The target is a HutD-family protein from Companilactobacillus: MELLKVTENDYQVSNWSGGQTTEFYLSPTNGEYRPGNFDYRISSATVELDTTEFTPLPGYKRIILPLQNQLTLENNAKTITLAPFQKYYFNGDDKITSHGKCVDFNLIYRSDLEGHINFLIDNKSLKLKEDTEYICYFLHGCSVIFKDDESMQSKFVSKNESLYFKTNSTSTMFVTSAAGSSINPMAILVWTSEKESK

The starting binder is a nanobody, numbered sequentially along its chain: QVQLVESGGGSVQAGGSLRLSCAASGVTLSTYDVGWFRQAPGKQREFVAAIGSRSGRTYYADSVKGRFTITRDNAKNTMYLQMDSLKPEDTAVYYCNADEDTDDEIGDTYWGQGTQVTVSS

Co-folded model of the target and the binder:
Amino acid sequence: MELLKVTENDYQVSNWSGGQTTEFYLSPTNGEYRPGNFDYRISSATVELDTTEFTPLPGYKRIILPLQNQLTLENNAKTITLAPFQKYYFNGDDKITSHGKCVDFNLIYRSDLEGHINFLIDNKSLKLKEDTEYICYFLHGCSVIFKDDESMQSKFVSKNESLYFKTNSTSTMFVTSAAGSSINPMAILVWTSEKESK
Amino acid sequence: QVQLVESGGGSVQAGGSLRLSCAASGVTLSTYDVGWFRQAPGKQREFVAAIGSRSGRTYYADSVKGRFTITRDNAKNTMYLQMDSLKPEDTAVYYCNADEDTDDEIGDTYWGQGTQVTVSS
């Protein structure tokens, strides 16, 4: 299994009229955040305006969730309010107006892919698919355990760090708090997959 | 509820031996992948040894191969870590772990509270 820690020095930070966006990962790494030039992007934004309109991104889909405070979204005359860690799926070309100041987390991915977000919870393990690229963003400091048929390994990761890893086989991943107690979720696990054509 | 209780820790001189035990209740260890991890002060929790549930295959960190032996007694629902030729660098809190062997996307994983091993030179 290929494993790389990504830290604040590796993140791309952008300031905009409504706040700040931190890009944790862009696939491929030599791509650009513009239509047709990336497969998926993982970011967090601090939103400092009471109302923000999302820029449409044709050819992509999105999953958003607030990390801090609630987030209210208007999409095509439908309104939904998201609590922290509540996921909302939408098309990148939807006309979205957001309400409320928050910190959010975004996965943006090509519309011909499936996007996935799951959470690492203390006392739970996740089964990882083979031959899959994952990004895990850590909300709290953790010892992270990876287990497959051939090995076990562990890695310490601090708050606000990420792990990039690509599995060679079916694996299991779980975490334990660095401080001896945990606040769930401990981390956010992100991946994409091909759509099934059946 | 599930409990994992470690025992057998203590102080020993370099070159000595200790045997750690992890007794389980609330789960049947033979259906779990079980292992030992350790954490020295100011360091990361690291893998030491494991036994696969279905295969019974054992795994060791390179730093302990040939010195440590993990075993399991299913009748007592207990696993052990025999630690021989101990070195000062083996000083740590040792934790047992049981991770559910499941085909489901989400499984349960359990940790003990830890037992201190101190190796003096």

All structures and binding effects here are model predictions, so experiments might show something different.

Is changing the binder's aspartate 104 to tyrosine going to weaken binding relative to the reference, for now the starting nanobody? Yes, greatly, by prediction. Asp104, in the CDR3 loop, only grazes the target's Lys127, yet with tyrosine no reliable complex emerges. So faint a contact does not explain the loss.

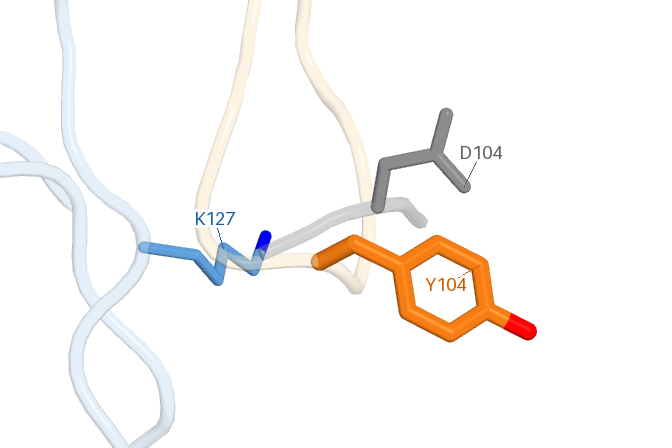
Aspartate 104 to tyrosine beside the target's Lys127, with the old side chain gray, the new one orange and target residues blue. Dashes in these pictures mark polar contacts in a single prediction; the description keeps to bonds found in a majority of the models.

Tighter or looser binding after arginine 57 to lysine and threonine 109 to phenylalanine? Looser, the model predicts. In the reference, CDR2's Arg57 just brushes the target's Asp149, while CDR3's Thr109 hydrogen-bonds backbone to backbone with the target's Asn123 and rests against Asn123, Lys124 and Phe174. The new design cannot be placed with confidence. A ring may fit poorly at 109, though either substitution could be responsible.

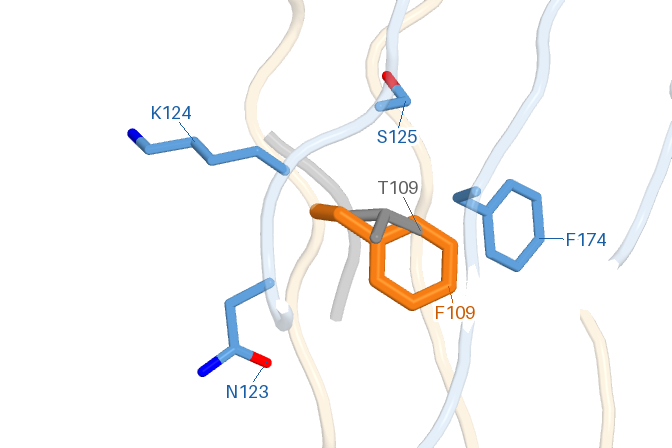
Threonine 109 to phenylalanine, with the target's Asn123, Lys124, Ser125 and Phe174.

Hypothetically, would alanine 50 to tyrosine, tyrosine 59 to glycine, aspartate 99 to valine and aspartate 104 to proline make binding worse or better? Much worse, as modelled, with no dependable pose. In CDR2, Ala50 lies against the target's Met152, and Tyr59 contacts its stretch from Asp149 to Ser151. CDR3's Asp99 forms a salt bridge with the target's Lys147. Glycine removes a ring and valine a charge, both plausible costs, but the four effects cannot be separated.

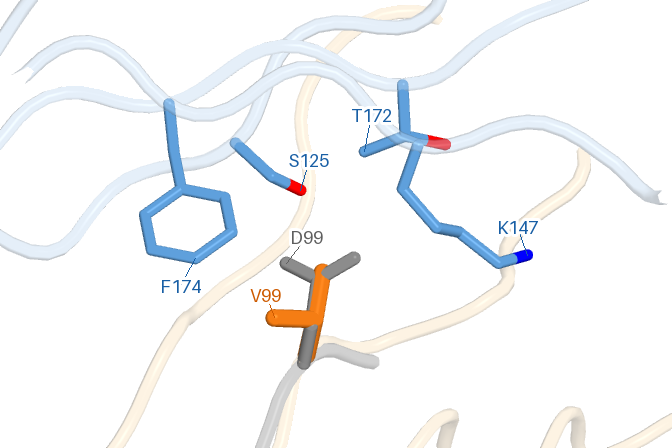
Aspartate 99 to valine, with the target's Ser125, Lys147, Thr172 and Phe174.

Will a design with aspartate 33 to glutamate, tyrosine 59 to glutamate, asparagine 97 to tyrosine and isoleucine 106 to phenylalanine bind worse? Yes, it is expected to, and its position on the target is uncertain. CDR1's Asp33 also pairs with the target's Lys147, while in CDR3 Asn97 touches the target's Phe174 and Ile106 its Lys124 and Leu126. Larger side chains may crowd these sites, or Glu59 may repel the target's Asp149 and Glu150.

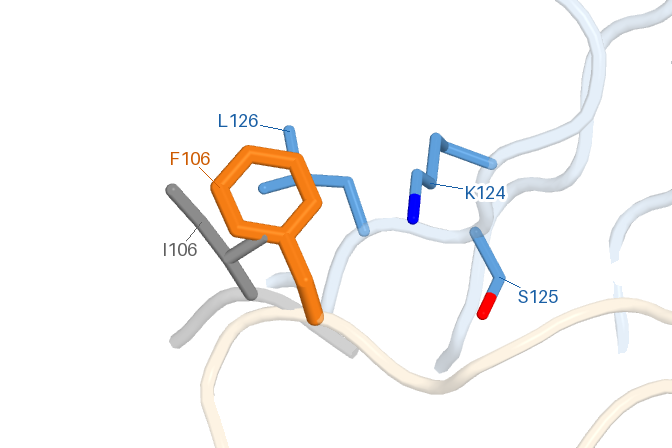
Isoleucine 106 to phenylalanine, with the target's Lys124, Ser125 and Leu126.

Does glycine 107 to serine tighten or loosen binding? Neither, really, in the prediction, so the reference stands. This CDR3 residue keeps its backbone-to-backbone hydrogen bond with the target's Ser125, though it drops a second bond to that residue. The main-chain pairing apparently tolerates a small side chain.

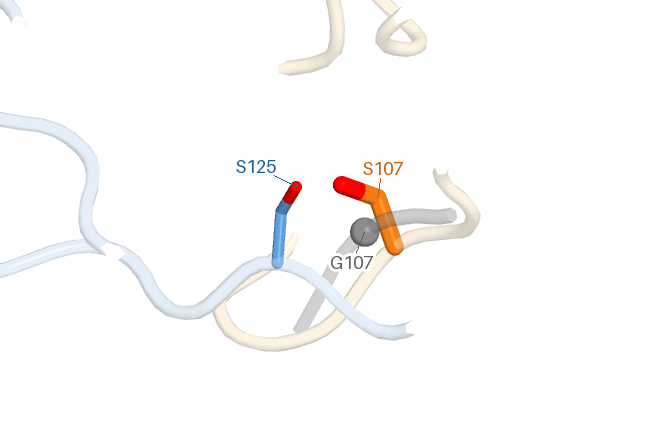
Glycine 107 to serine, with the target's Ser125.

Would threonine 109 to isoleucine make for a worse or a better binder? A far better one, by prediction, and it becomes the reference. Ile109 keeps the backbone bond and packing of threonine and also reaches the target's Ser125. Nonpolar bulk in place of a hydroxyl probably suits the target's Phe174 ring and the hydrocarbon stem of its Lys124. Elsewhere, the binder's framework gains contacts, Phe37 with the target's Phe174 and Gln39 with its Ala178 and Ala179, while the binder's Asp33 and Tyr59 lose some.

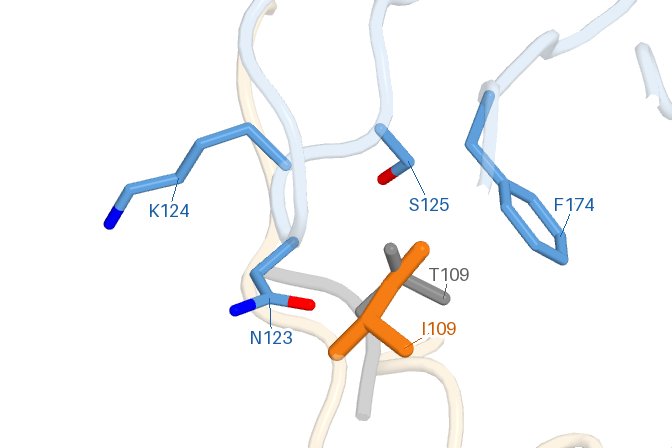
Threonine 109 to isoleucine, with the target's Asn123, Lys124, Ser125 and Phe174.

Is binding going to suffer from aspartate 104 to asparagine, isoleucine 106 to threonine, aspartate 108 to leucine and isoleucine 109 to glycine? Yes, severely, according to the model, which finds no convincing arrangement. In the reference, Ile106 and Ile109 both lean on the target's Lys124, and Asp108 pairs with its charge. Stripping away packing and charge together is a likely cause.

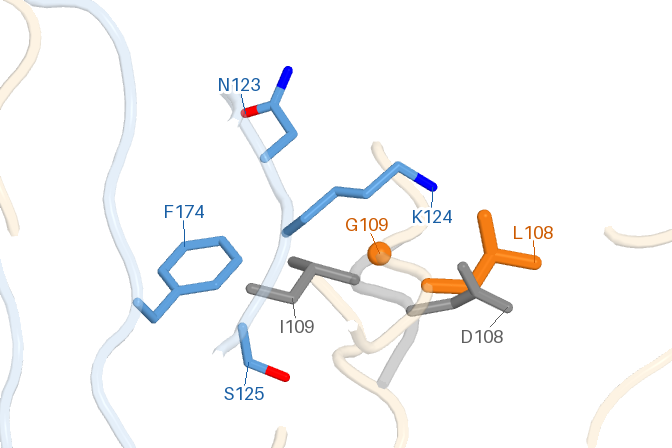
Isoleucine 109 to glycine and aspartate 108 to leucine, with the target's Asn123, Lys124, Ser125 and Phe174.

Tighter or looser after aspartate 104 to asparagine, glycine 107 to serine, aspartate 108 to glutamate and isoleucine 109 to leucine? Neither, as computed, and none is kept. Glu108 preserves the salt bridge to the target's Lys124, and Leu109 reproduces isoleucine's contacts. Ser107 still bonds to the target's Ser125, and Asn104 still skims its Lys127. Conserving the chemistry at each main contact seems to be enough.

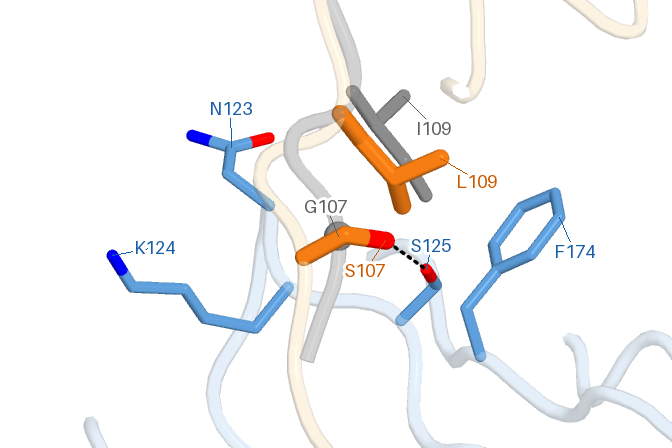
Isoleucine 109 to leucine and glycine 107 to serine, with the target's Asn123, Lys124, Ser125 and Phe174.

Suppose we change aspartate 99 to asparagine and isoleucine 109 to phenylalanine: is binding worse or better? It is predicted to be far worse, and no trustworthy pose is found. Neutral asparagine cannot keep Asp99's salt bridge to the target's Lys147, and a rigid ring replaces Ile109 beside the target's Phe174. Either or both could matter.

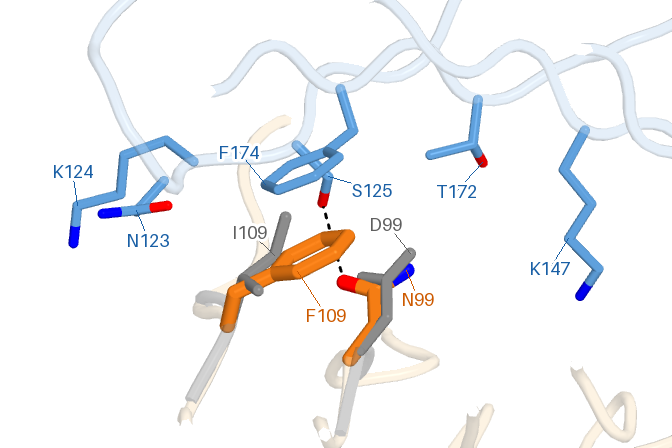
Isoleucine 109 to phenylalanine and aspartate 99 to asparagine, with target residues including Lys124, Lys147 and Phe174.

Is the isoleucine 109 to asparagine design going to bind worse? Yes, the prediction says so. Asn109 keeps the backbone bond to the target's Asn123 and still touches its Lys124 and Phe174, but no longer packs against Asn123 or Ser125. Like threonine, a polar side chain seems to serve this patch less well than an aliphatic one.

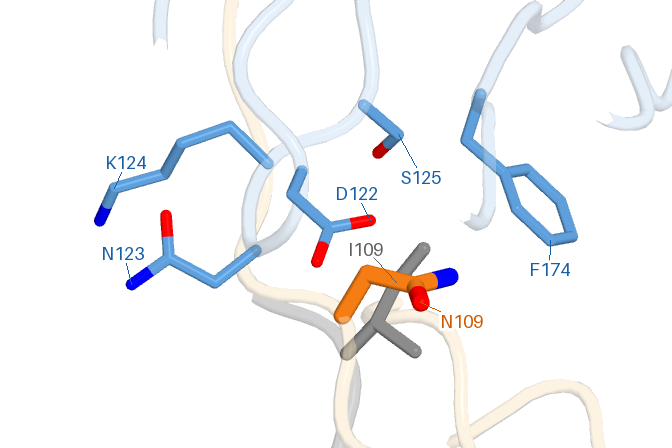
Isoleucine 109 to asparagine, with the target's Asp122, Asn123, Lys124, Ser125 and Phe174.

Do tyrosine 59 to arginine and threonine 102 to alanine give tighter or looser binding? Much looser, as modelled. Arg59 gains a hydrogen bond to the backbone of the target's Asp148 but gives up tyrosine's contact with its Met152. CDR3's Ala102 bonds through its backbone to the target's Lys127, which threonine hardly touches in the reference. The new bonds may not offset the lost packing, including that of the binder's Gln39 and Gln44.

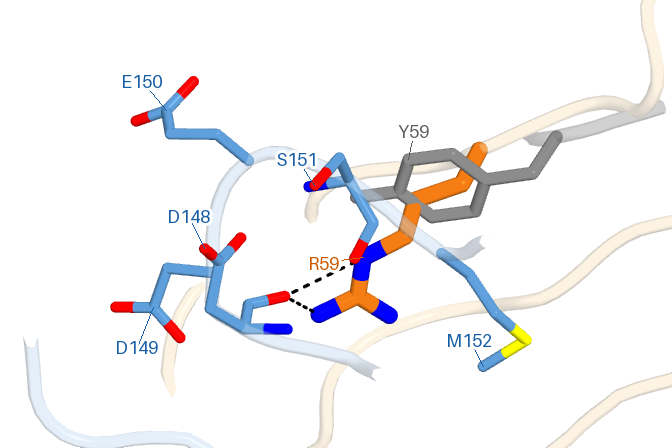
Tyrosine 59 to arginine, with the target's Asp148 through Met152.

Hypothetically, would glycine 52 to leucine and aspartate 104 to glutamine hurt or help binding? The model expects them to help, and both join the reference. CDR2's Gly52 has no lasting contact, whereas Leu52 settles against the target's Lys147 and Ser151. Gln104 stays at the fringe of the target's Lys127. Leucine filling an empty space is the likelier explanation, although neither substitution is tried alone.

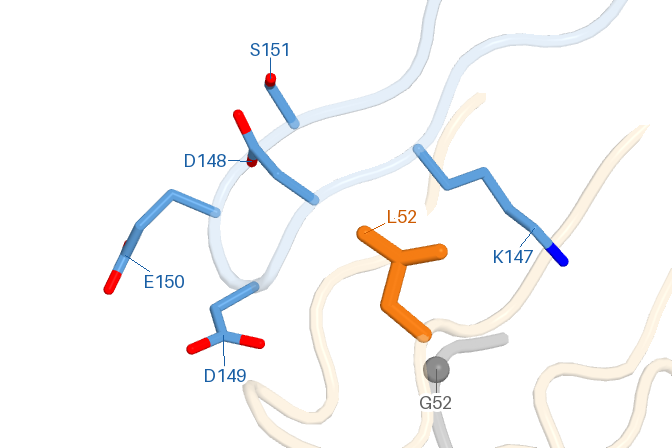
Glycine 52 to leucine, with the target's Lys147 through Ser151.

Will arginine 54 to lysine, tyrosine 59 to phenylalanine, aspartate 99 to glutamate and glutamate 105 to proline make binding worse? No, better, by prediction, and all four enter the reference. CDR2's Lys54 retains a salt bridge with the target's Asp149. Phe59 loses a hydrogen bond but still covers the target's Ser151 and Met152. The longer Glu99 keeps the pairing with the target's Lys147 and trades a hydrogen bond to Ser125 for one to Thr172. Pro105 sheds glutamate's contacts with the target's Asn118 and Leu126 but holds the backbone bond to Lys127, perhaps stiffening CDR3. The credit belongs to the set.

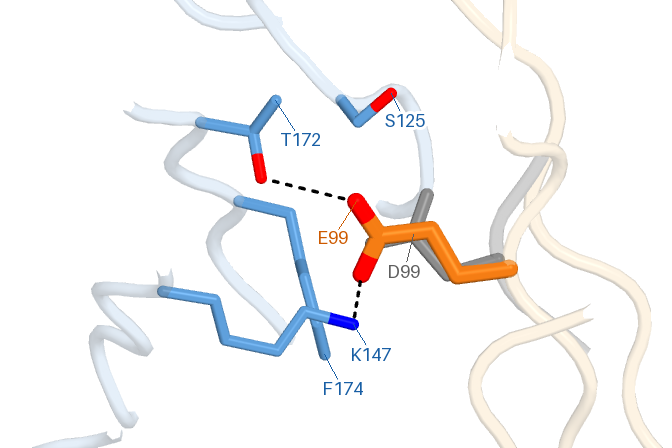
Aspartate 99 to glutamate, with the target's Ser125, Lys147, Thr172 and Phe174.

Tighter or looser after isoleucine 109 to phenylalanine on its own? Far looser, the model predicts. Phe109 touches the target's Asn123 and Phe174 and bonds to the Asn123 backbone, but loses Lys124 and Ser125. Shape evidently matters as well as hydrophobicity, which fits both earlier designs with this ring.

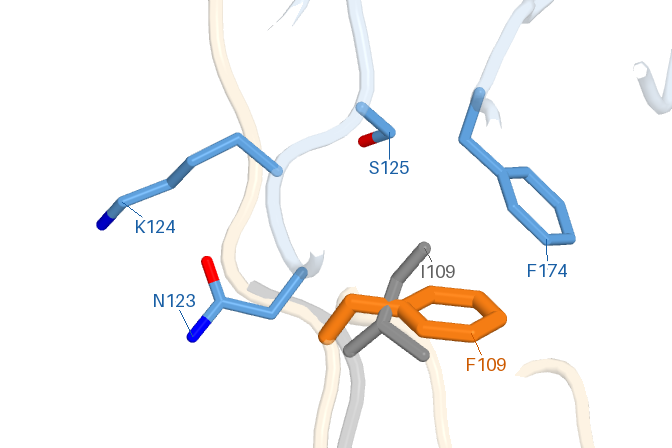
Isoleucine 109 to phenylalanine, with the target's Asn123, Lys124, Ser125 and Phe174.

Would leucine 52 to asparagine and phenylalanine 59 to lysine leave the binder worse or better? Far worse, as computed. Asn52 makes no consistent contact where leucine rests on the target's Lys147. Lys59 bonds to the backbone of the target's Glu150 but abandons Ser151 and Met152. Nonpolar packing appears more useful here than added polarity.

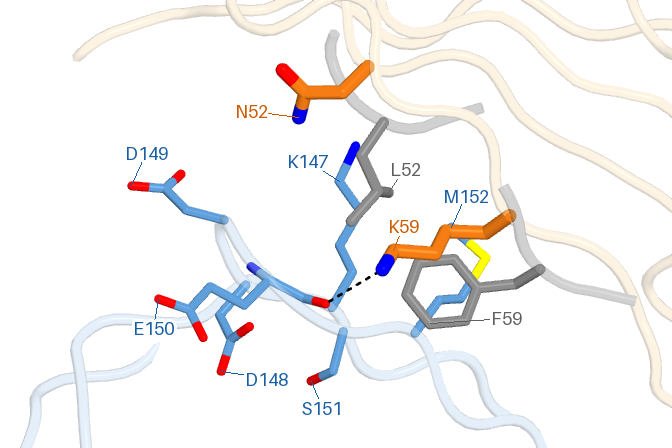
Phenylalanine 59 to lysine and leucine 52 to asparagine, with the target's Lys147 through Met152.

The best design carries Leu52, Lys54, Phe59, Glu99, Gln104, Pro105 and Ile109, and is predicted to bind far better than the start, with a confidently modelled interface: QVQLVESGGGSVQAGGSLRLSCAASGVTLSTYDVGWFRQAPGKQREFVAAILSKSGRTFYADSVKGRFTITRDNAKNTMYLQMDSLKPEDTAVYYCNAEEDTDQPIGDIYWGQGTQVTVSS

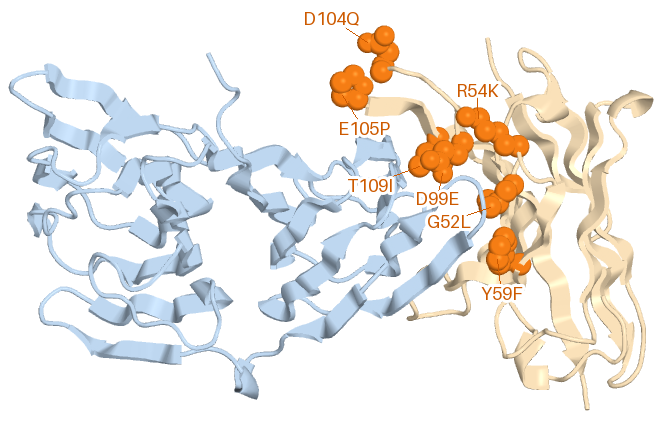
The final complex, with the target pale blue, the binder pale orange and side chains that differ from the start as orange spheres.

The predictions favor a CDR3 whose backbone pairs with the target's strand at Ser125 and Lys127, and a branched aliphatic residue at binder position 109, against the target's Lys124 and Phe174. With less certainty, since these change only in combination, they favor acids at binder positions 33 and 99 for the target's Lys147 and at 108 for its Lys124, leucine at 52, and an aromatic ring at 59 over the target's Ser151 and Met152. The binder's framework, including Phe37, Arg45, Phe47 and Trp111, supplies further contacts but is never varied. The predictions argue against phenylalanine or polar residues at 109 and tyrosine at 104, and more tentatively against charged residues at 59 or neutralizing the acids at 99 and 108.